# Fitting a helical minibinder to the mixed surface of MobB

A surface that mixes hydrocarbon, hydroxyl groups and charges is awkward to cover: a binder must bury the greasy parts without stranding polar groups away from water. This site on a molybdopterin-guanine dinucleotide biosynthesis protein B (MobB) domain-containing protein from Agarivorans posed that problem for a two-helix minibinder of 65 residues. All structures here were modelled, so every effect on binding is a prediction, not a measurement.

Target sequence: MDKKWPKTVLGLAGYSGSGKTTLLSALIPLLKQRGLKVSVIKHSHHQLELDKPGKDSHQFVTAGASEVILACPHKRYHFSKQQQHDEIQEQLHWVNWQACDLVLVEGYRHSQIPKIEVHRSALNKPLLSLNDSQIIAIASTDELSSHLPKFDLNDPKAVCDFIVTYTNSEKIVK

Starting binder: SNRLTADQVARKEAIQAKYDALEEALWDRLSQVDPDGEEGQAIMRQLLRNLLKLFEEIGAIAMEN

The predicted pose of the binder on its target:
Amino acid sequence: MDKKWPKTVLGLAGYSGSGKTTLLSALIPLLKQRGLKVSVIKHSHHQLELDKPGKDSHQFVTAGASEVILACPHKRYHFSKQQQHDEIQEQLHWVNWQACDLVLVEGYRHSQIPKIEVHRSALNKPLLSLNDSQIIAIASTDELSSHLPKFDLNDPKAVCDFIVTYTNSEKIVK
Amino acid sequence: SNRLTADQVARKEAIQAKYDALEEALWDRLSQVDPDGEEGQAIMRQLLRNLLKLFEEIGAIAMEN
């Protein structure tokens, strides 16, 4: 029962320059077209501010508020300080699980979540799947020898189909 | 199968290369400044704006046809 989230969680893993964010950018509208509500977690090793200095939300967080929620008629922004431990489980607790069908995670390469490897042979890096049993498929610019499901990175609809099938198979696991 | 055409792939690769280069340059500059200062915050805002542009530009290609 441990570490089972209410909905599907699936990562995109790959070296810098492999096209992780590019694939994510293509998948979001394709998954939406299939009727799935998608939440996204993107990991950054650096601080990232969404507001300009002097905005109300920025000022409240800077002044020491633990959390600021800016509610608009059709949007909500949430700003908060993060705990020192930047782990995927902490980020997953912030997901509005009632409002999504799956979470796509870019980054957290070493986390224990199922992942699709994004691979580009031009980078001359070894396959991550060789040392990560949580990788369940590979999307690549190149043909590969692997026992895992393989997809053409230039066929994002095929990757989308895999994700839809994977998400549905998790729903009927009982 | 509804693979991207050769033209779509070329545009996707060009967009990816553009934003990869912009991101690398911005992270490089950010490493040289106080990330909580004015310049650091401006760089972080630009990183986010560029990410959102990448999402839009690639998403549009993916939704062609």

Each round tested one or two replacements in the binder against the baseline, the best design up to that point.

## The second helix against the target's helical face

Round 1 tried F55W in the second helix, and the modelled interface deteriorated. Phenylalanine had rested against target L24 and S25, whereas the tryptophan variant could not be placed reliably. The larger indole may have needed more room than this surface offered.

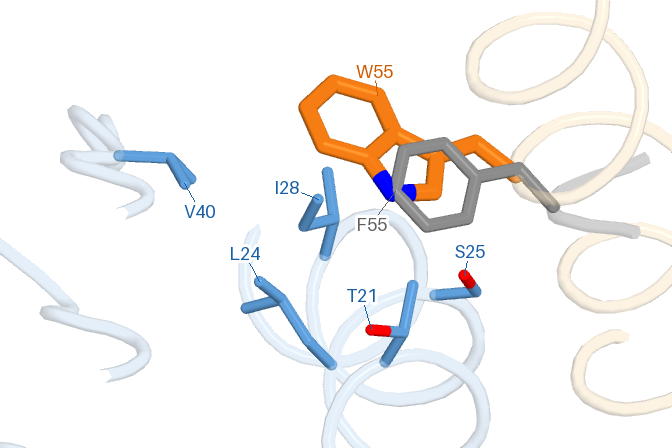
F55W, with the old side chain gray, the new one orange, and target T21, L24, S25, I28 and V40 blue. Here and below, any dashes link polar atoms that lie close in one sampled model; only those that persist from model to model count as bonds in the text.

In round 2, I58L, a turn further along, was disfavored by the calculation. Isoleucine had spanned target T22, S25 and A26; with leucine, the binder's position became uncertain. The two are isomers, so the fit probably depended on where the side chain branched.

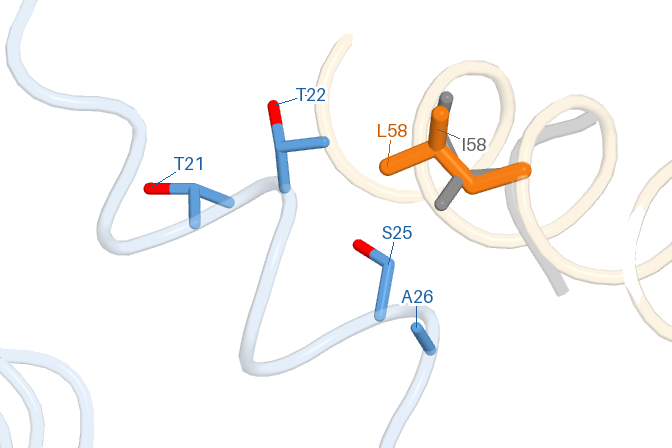
I58L laid onto the earlier pose, beside target T21, T22, S25 and A26.

Round 3 made I58F, a predicted loss. No trustworthy arrangement emerged to replace isoleucine's contacts with target T22, S25 and A26. Together with leucine, the aromatic ring suggested that hydrophobicity could not substitute for shape here.

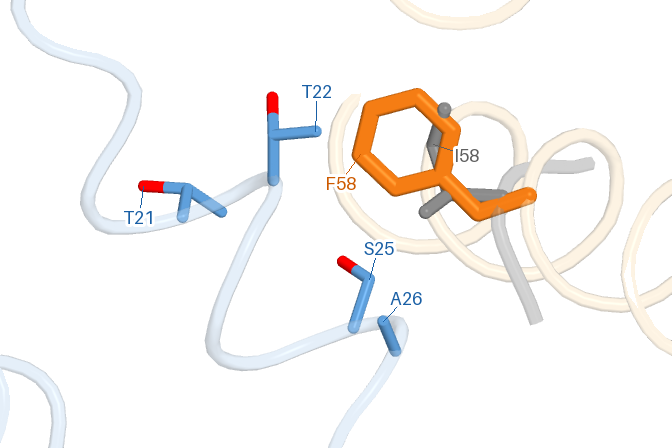
I58F laid onto the earlier pose, beside target T21, T22, S25 and A26.

## The N-terminal segment and the connecting loop

With L4Y in round 4, the modelled interaction got stronger, and tyrosine entered the baseline. Both versions of this N-terminal loop residue formed a backbone-to-backbone hydrogen bond with target N154 and lay against N154 and P156. A flat ring may cover an amide and a proline better than leucine does, although binder M44 also picked up target F60.

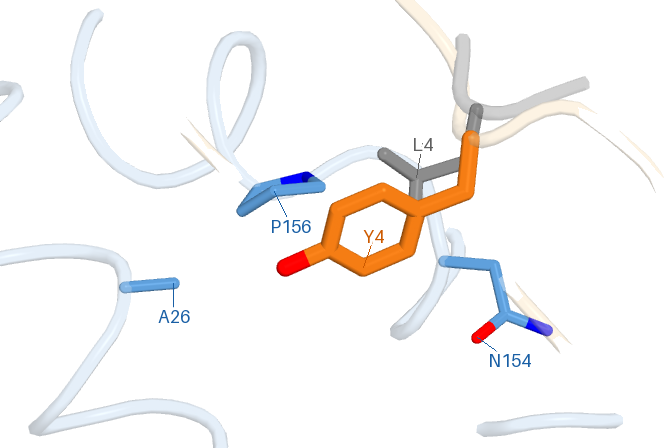
L4Y beside target A26, N154 and P156.

Round 5 placed D34H in the loop between the helices; it was predicted to boost binding and was kept. Aspartate had lacked a consistent partner, while histidine met target L50, plausibly because a largely neutral ring suits leucine better than a carboxylate does. Binder P35 also reached target L48 and binder D36 formed a salt bridge with target K81, while the contact with target F60 disappeared.

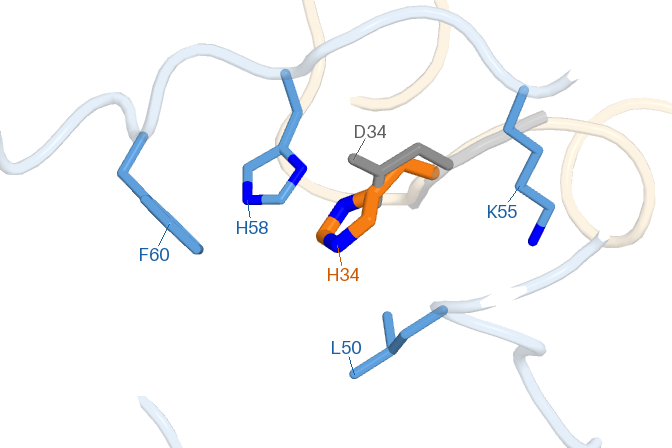
D34H with target L50, K55, H58 and F60.

## The first helix and its flanking loops

Round 6 introduced S31D near the end of the first helix, and the modelled interaction got weaker. The serine's backbone had hydrogen-bonded to target K52; aspartate only grazed target H46. The binder shifted, losing the salt bridge from its E23 to target K42 and some packing by its W27 and L30.

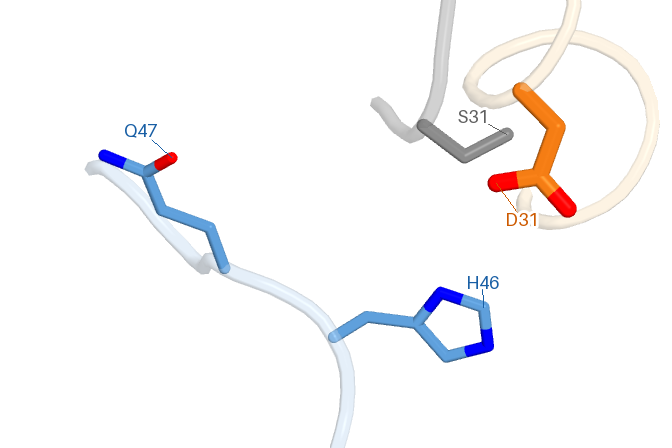
S31D near target H46 and Q47.

Round 7 combined K12Q and S31T, both in the first helix, for a large predicted loss. Glutamine still touched target T22 and removed a positive charge near target R120, but gave up lysine's hydrogen bond to target N154. Threonine found no lasting partner, the binder moved, and its E13 lost a salt bridge to R120. The cost could not be assigned to either replacement alone.

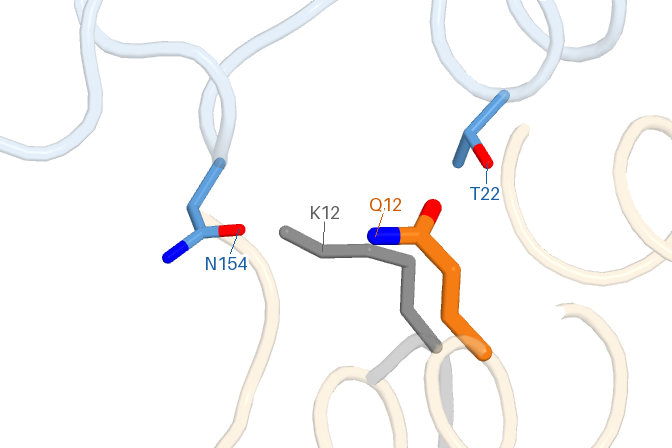
K12Q beside target T22 and N154.

The calculation disfavored round 8's pairing of S31D and H34D. Binder D31 hydrogen-bonded to target H46 in place of the backbone link to K52, and D34 let go of target L50. In the shifted complex, binder W27, L30 and P35 all left target L48. The new hydrogen bond apparently did not repay the lost nonpolar burial.

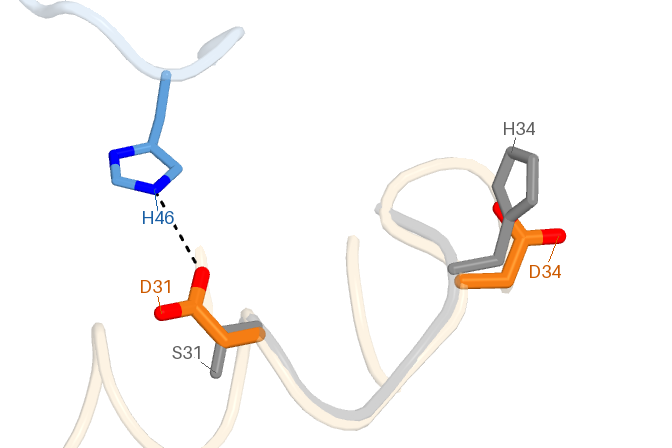
H34D and S31D near target H46, with the old binder laid onto the new pose.

In round 9, N2W at the N-terminus was predicted to diminish binding sharply. Tryptophan lay against target K157, as asparagine had, so the local contacts did not explain the result. The losses were distant, with binder S31, P35 and D36 parting from target K52, L50 and K81, respectively.

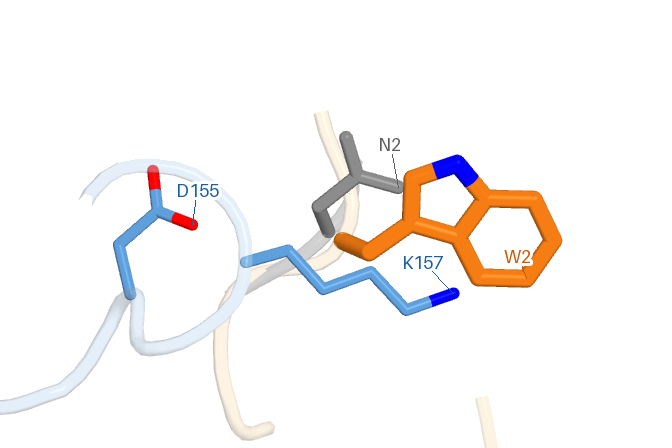
N2W beside target D155 and K157.

Round 10 made D20N midway along the first helix, and the modelled interface deteriorated greatly. Aspartate had merely brushed target G17, and asparagine held no consistent contact. Binder Q16 lost its hydrogen bond to the G17 backbone, while binder S31 and H34 lost target K52 and L50. The negative charge may have mattered, since so light a contact hardly explained the effect.

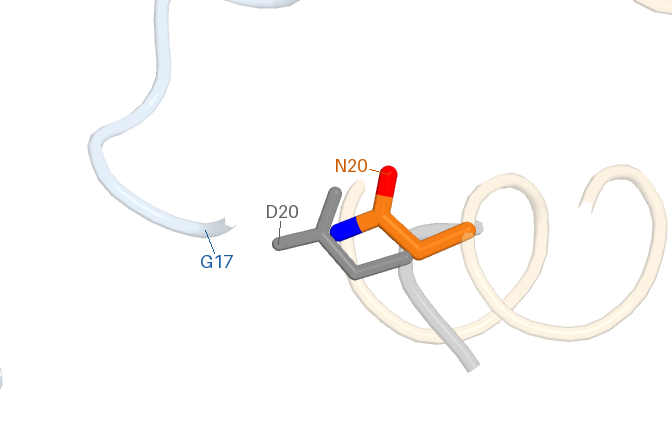
D20N near target G17.

## Along both helices

F55Y, in round 11, was strongly disfavored by the calculation. In the baseline, phenylalanine touched target L24, S25 and I28; tyrosine kept only S25. The binder shifted, separating its E23 from target K42 and its W27 from target S44 and L48. A hydroxyl is costly to bury among aliphatic side chains, and, like tryptophan earlier, tyrosine may simply have been too large.

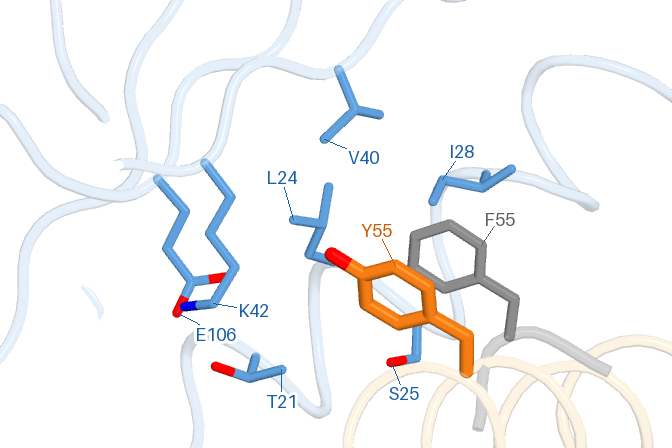
F55Y among target T21, L24, S25, I28, V40, K42 and E106.

Round 12 tried A62I near the end of the second helix, and the modelled interaction got weaker. Alanine had touched target A26, and isoleucine added P29 and L30. Yet the binder moved and its first helix lost links to target K42, L48 and K52. Extra bulk at one end seemed to lever the other end out of place.

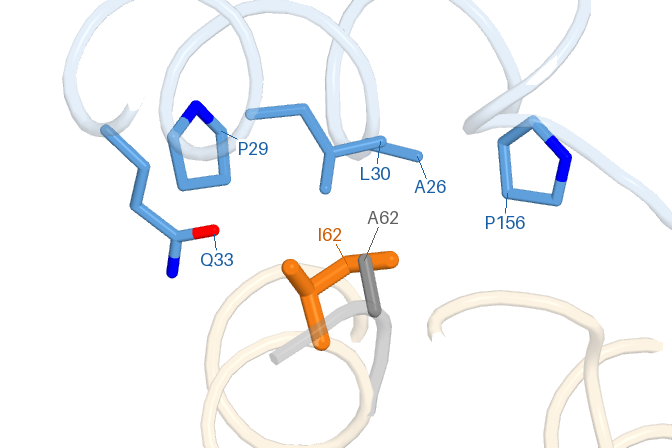
A62I with target A26, P29, L30, Q33 and P156.

Round 13 joined Y4L with L51D, giving a large predicted loss. Binder Y4 had covered target N154 and P156, and L51 in the second helix had leaned on target K42; the variant had no dependable placement. Aspartate might look like a partner for lysine, but it cannot cover lysine's hydrocarbon stem as leucine can. That possible cost was confounded with undoing the earlier tyrosine gain.

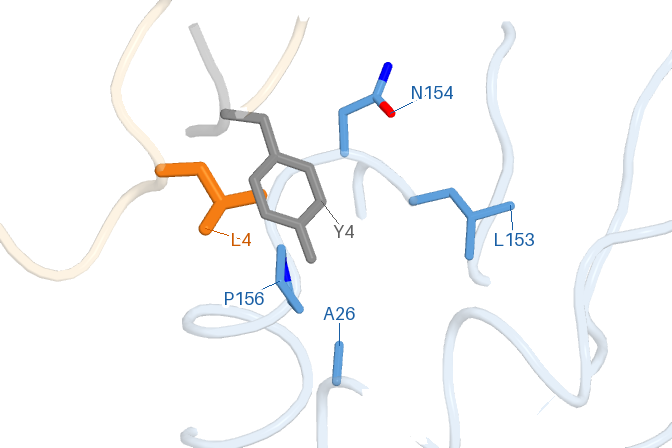
Y4L beside target A26, L153, N154 and P156.

In round 14, S31L was predicted to diminish binding. Leucine reached target L48, but the backbone hydrogen bond to target K52 was gone, as it had been with aspartate and threonine. Serine's small size may have let the main chain approach closely enough to make that bond.

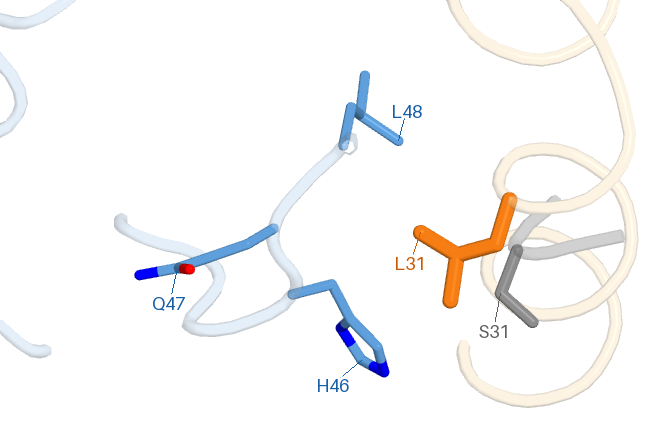
S31L beside target H46, Q47 and L48.

With K12Q and D20R together in round 15, the modelled interaction got much weaker. Glutamine scarcely reached target T22 and lacked the hydrogen bond to N154, while arginine found no stable partner. Binder V9 and E13 also lost target N154 and R120. This fitted the earlier hints favoring lysine at 12 and an acid at 20, without isolating either.

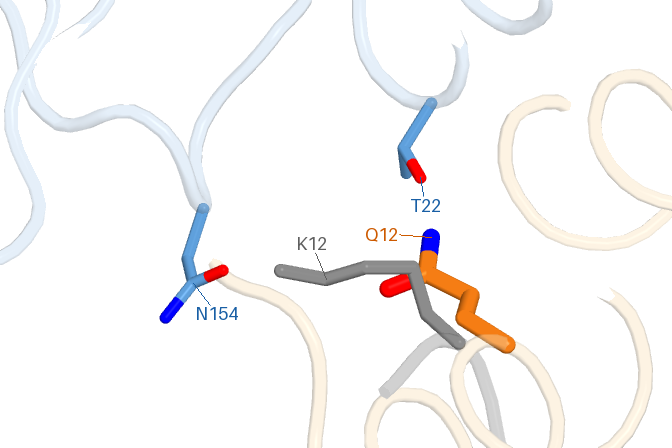
K12Q with target T22 and N154.

Round 16 put L54Q into the second helix; the modelled interface improved, and glutamine was carried forward. It preserved leucine's contact with target T21 and added a hydrogen bond to T22, although binder M63 lost target L30. Glutamine probably suited these threonines because its methylenes could still pack while its amide offered a polar partner.

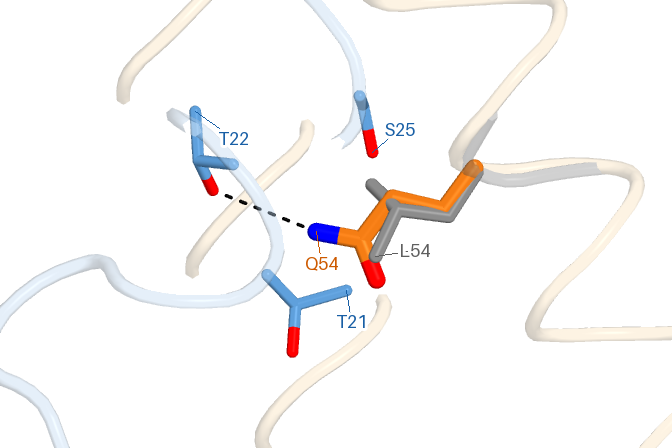
L54Q beside target T21, T22 and S25.

## The edges of the interface

Round 17 paired R3A in the N-terminal loop with Q41E early in the second helix, a predicted gain that brought both into the baseline. Alanine stayed against target D155 but surrendered arginine's salt bridge to D152. Glutamate touched target V61 just as glutamine had, and binder Q16 lost a hydrogen bond to target R120. These contacts did not account for the gain, and neither replacement could be credited alone.

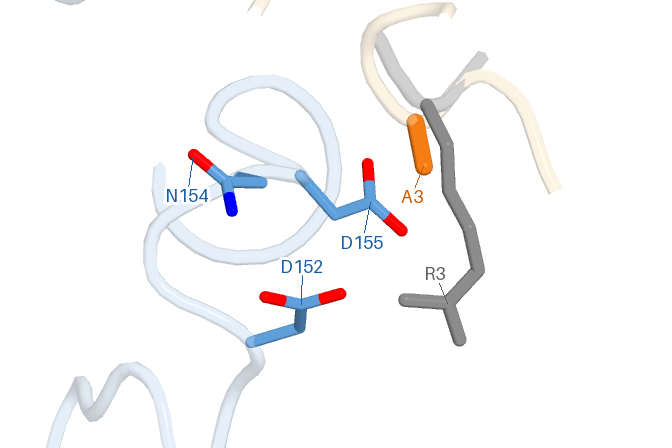
R3A near target D152, N154 and D155.

Round 18 tried P35I in the connecting loop, and predicted binding was essentially unchanged, so proline stayed. Both side chains lay against target L48 and L50, suggesting that nonpolar coverage mattered more here than proline's ring.

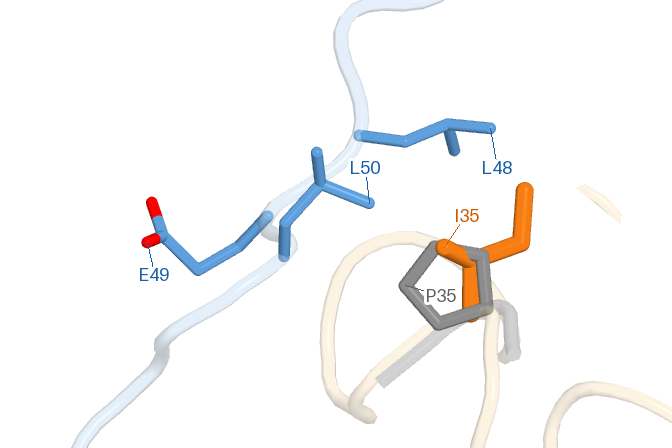
P35I beside target L48, E49 and L50.

## The interface as a whole

The best design came from round 17 and carried R3A, L4Y, D34H, Q41E and L54Q. It represented a large predicted gain over the start, with a confidently modelled interface.

Final binder: SNAYTADQVARKEAIQAKYDALEEALWDRLSQVHPDGEEGEAIMRQLLRNLLKQFEEIGAIAMEN

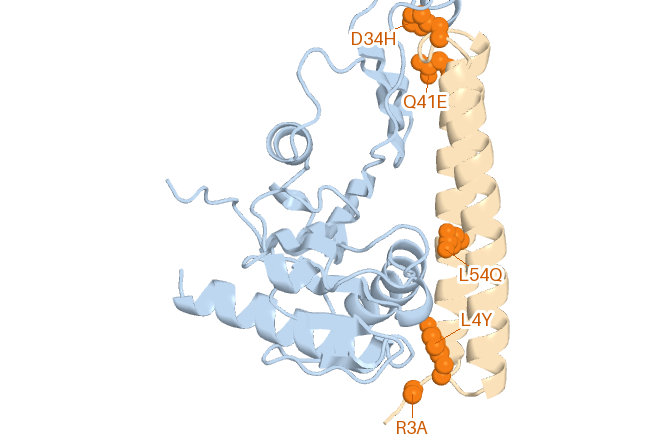
The final complex, with the target pale blue, the binder pale orange, and side chains that differ from the start as orange spheres.

Against the target's helical face, the predictions favored closely fitted side chains on the binder's second helix: phenylalanine at 55, β-branched isoleucine at 58 and small alanine at 62. Beside them, position 54 did better with glutamine, which could both pack and hydrogen-bond at target T21 and T22. At the N-terminus, tyrosine was preferred to leucine at 4, over target N154 and P156.

The first helix supplied much of the polar recognition. Binder K12 and Q16 hydrogen-bonded to the target, and binder E13 and E23 paired with target R120 and K42, though none of these was tested alone. Single replacements supported keeping acidic D20 and small S31. Nonpolar binder residues W27, L30 and P35 covered target L48, with isoleucine an acceptable alternative at 35. Histidine was favored over aspartate at 34, although its contact with target L50 did not persist in the final model, and binder A3 and E41 were supported only as a pair.

The predictions argued against enlarging 55 or 62, reshaping 58, removing the charge at 20, or putting tryptophan at 2, and less certainly against an acid at 51. Above all, they favored keeping both helices seated, since a new local contact did not compensate when the binder's links to target K42, L48 or K52 were lost.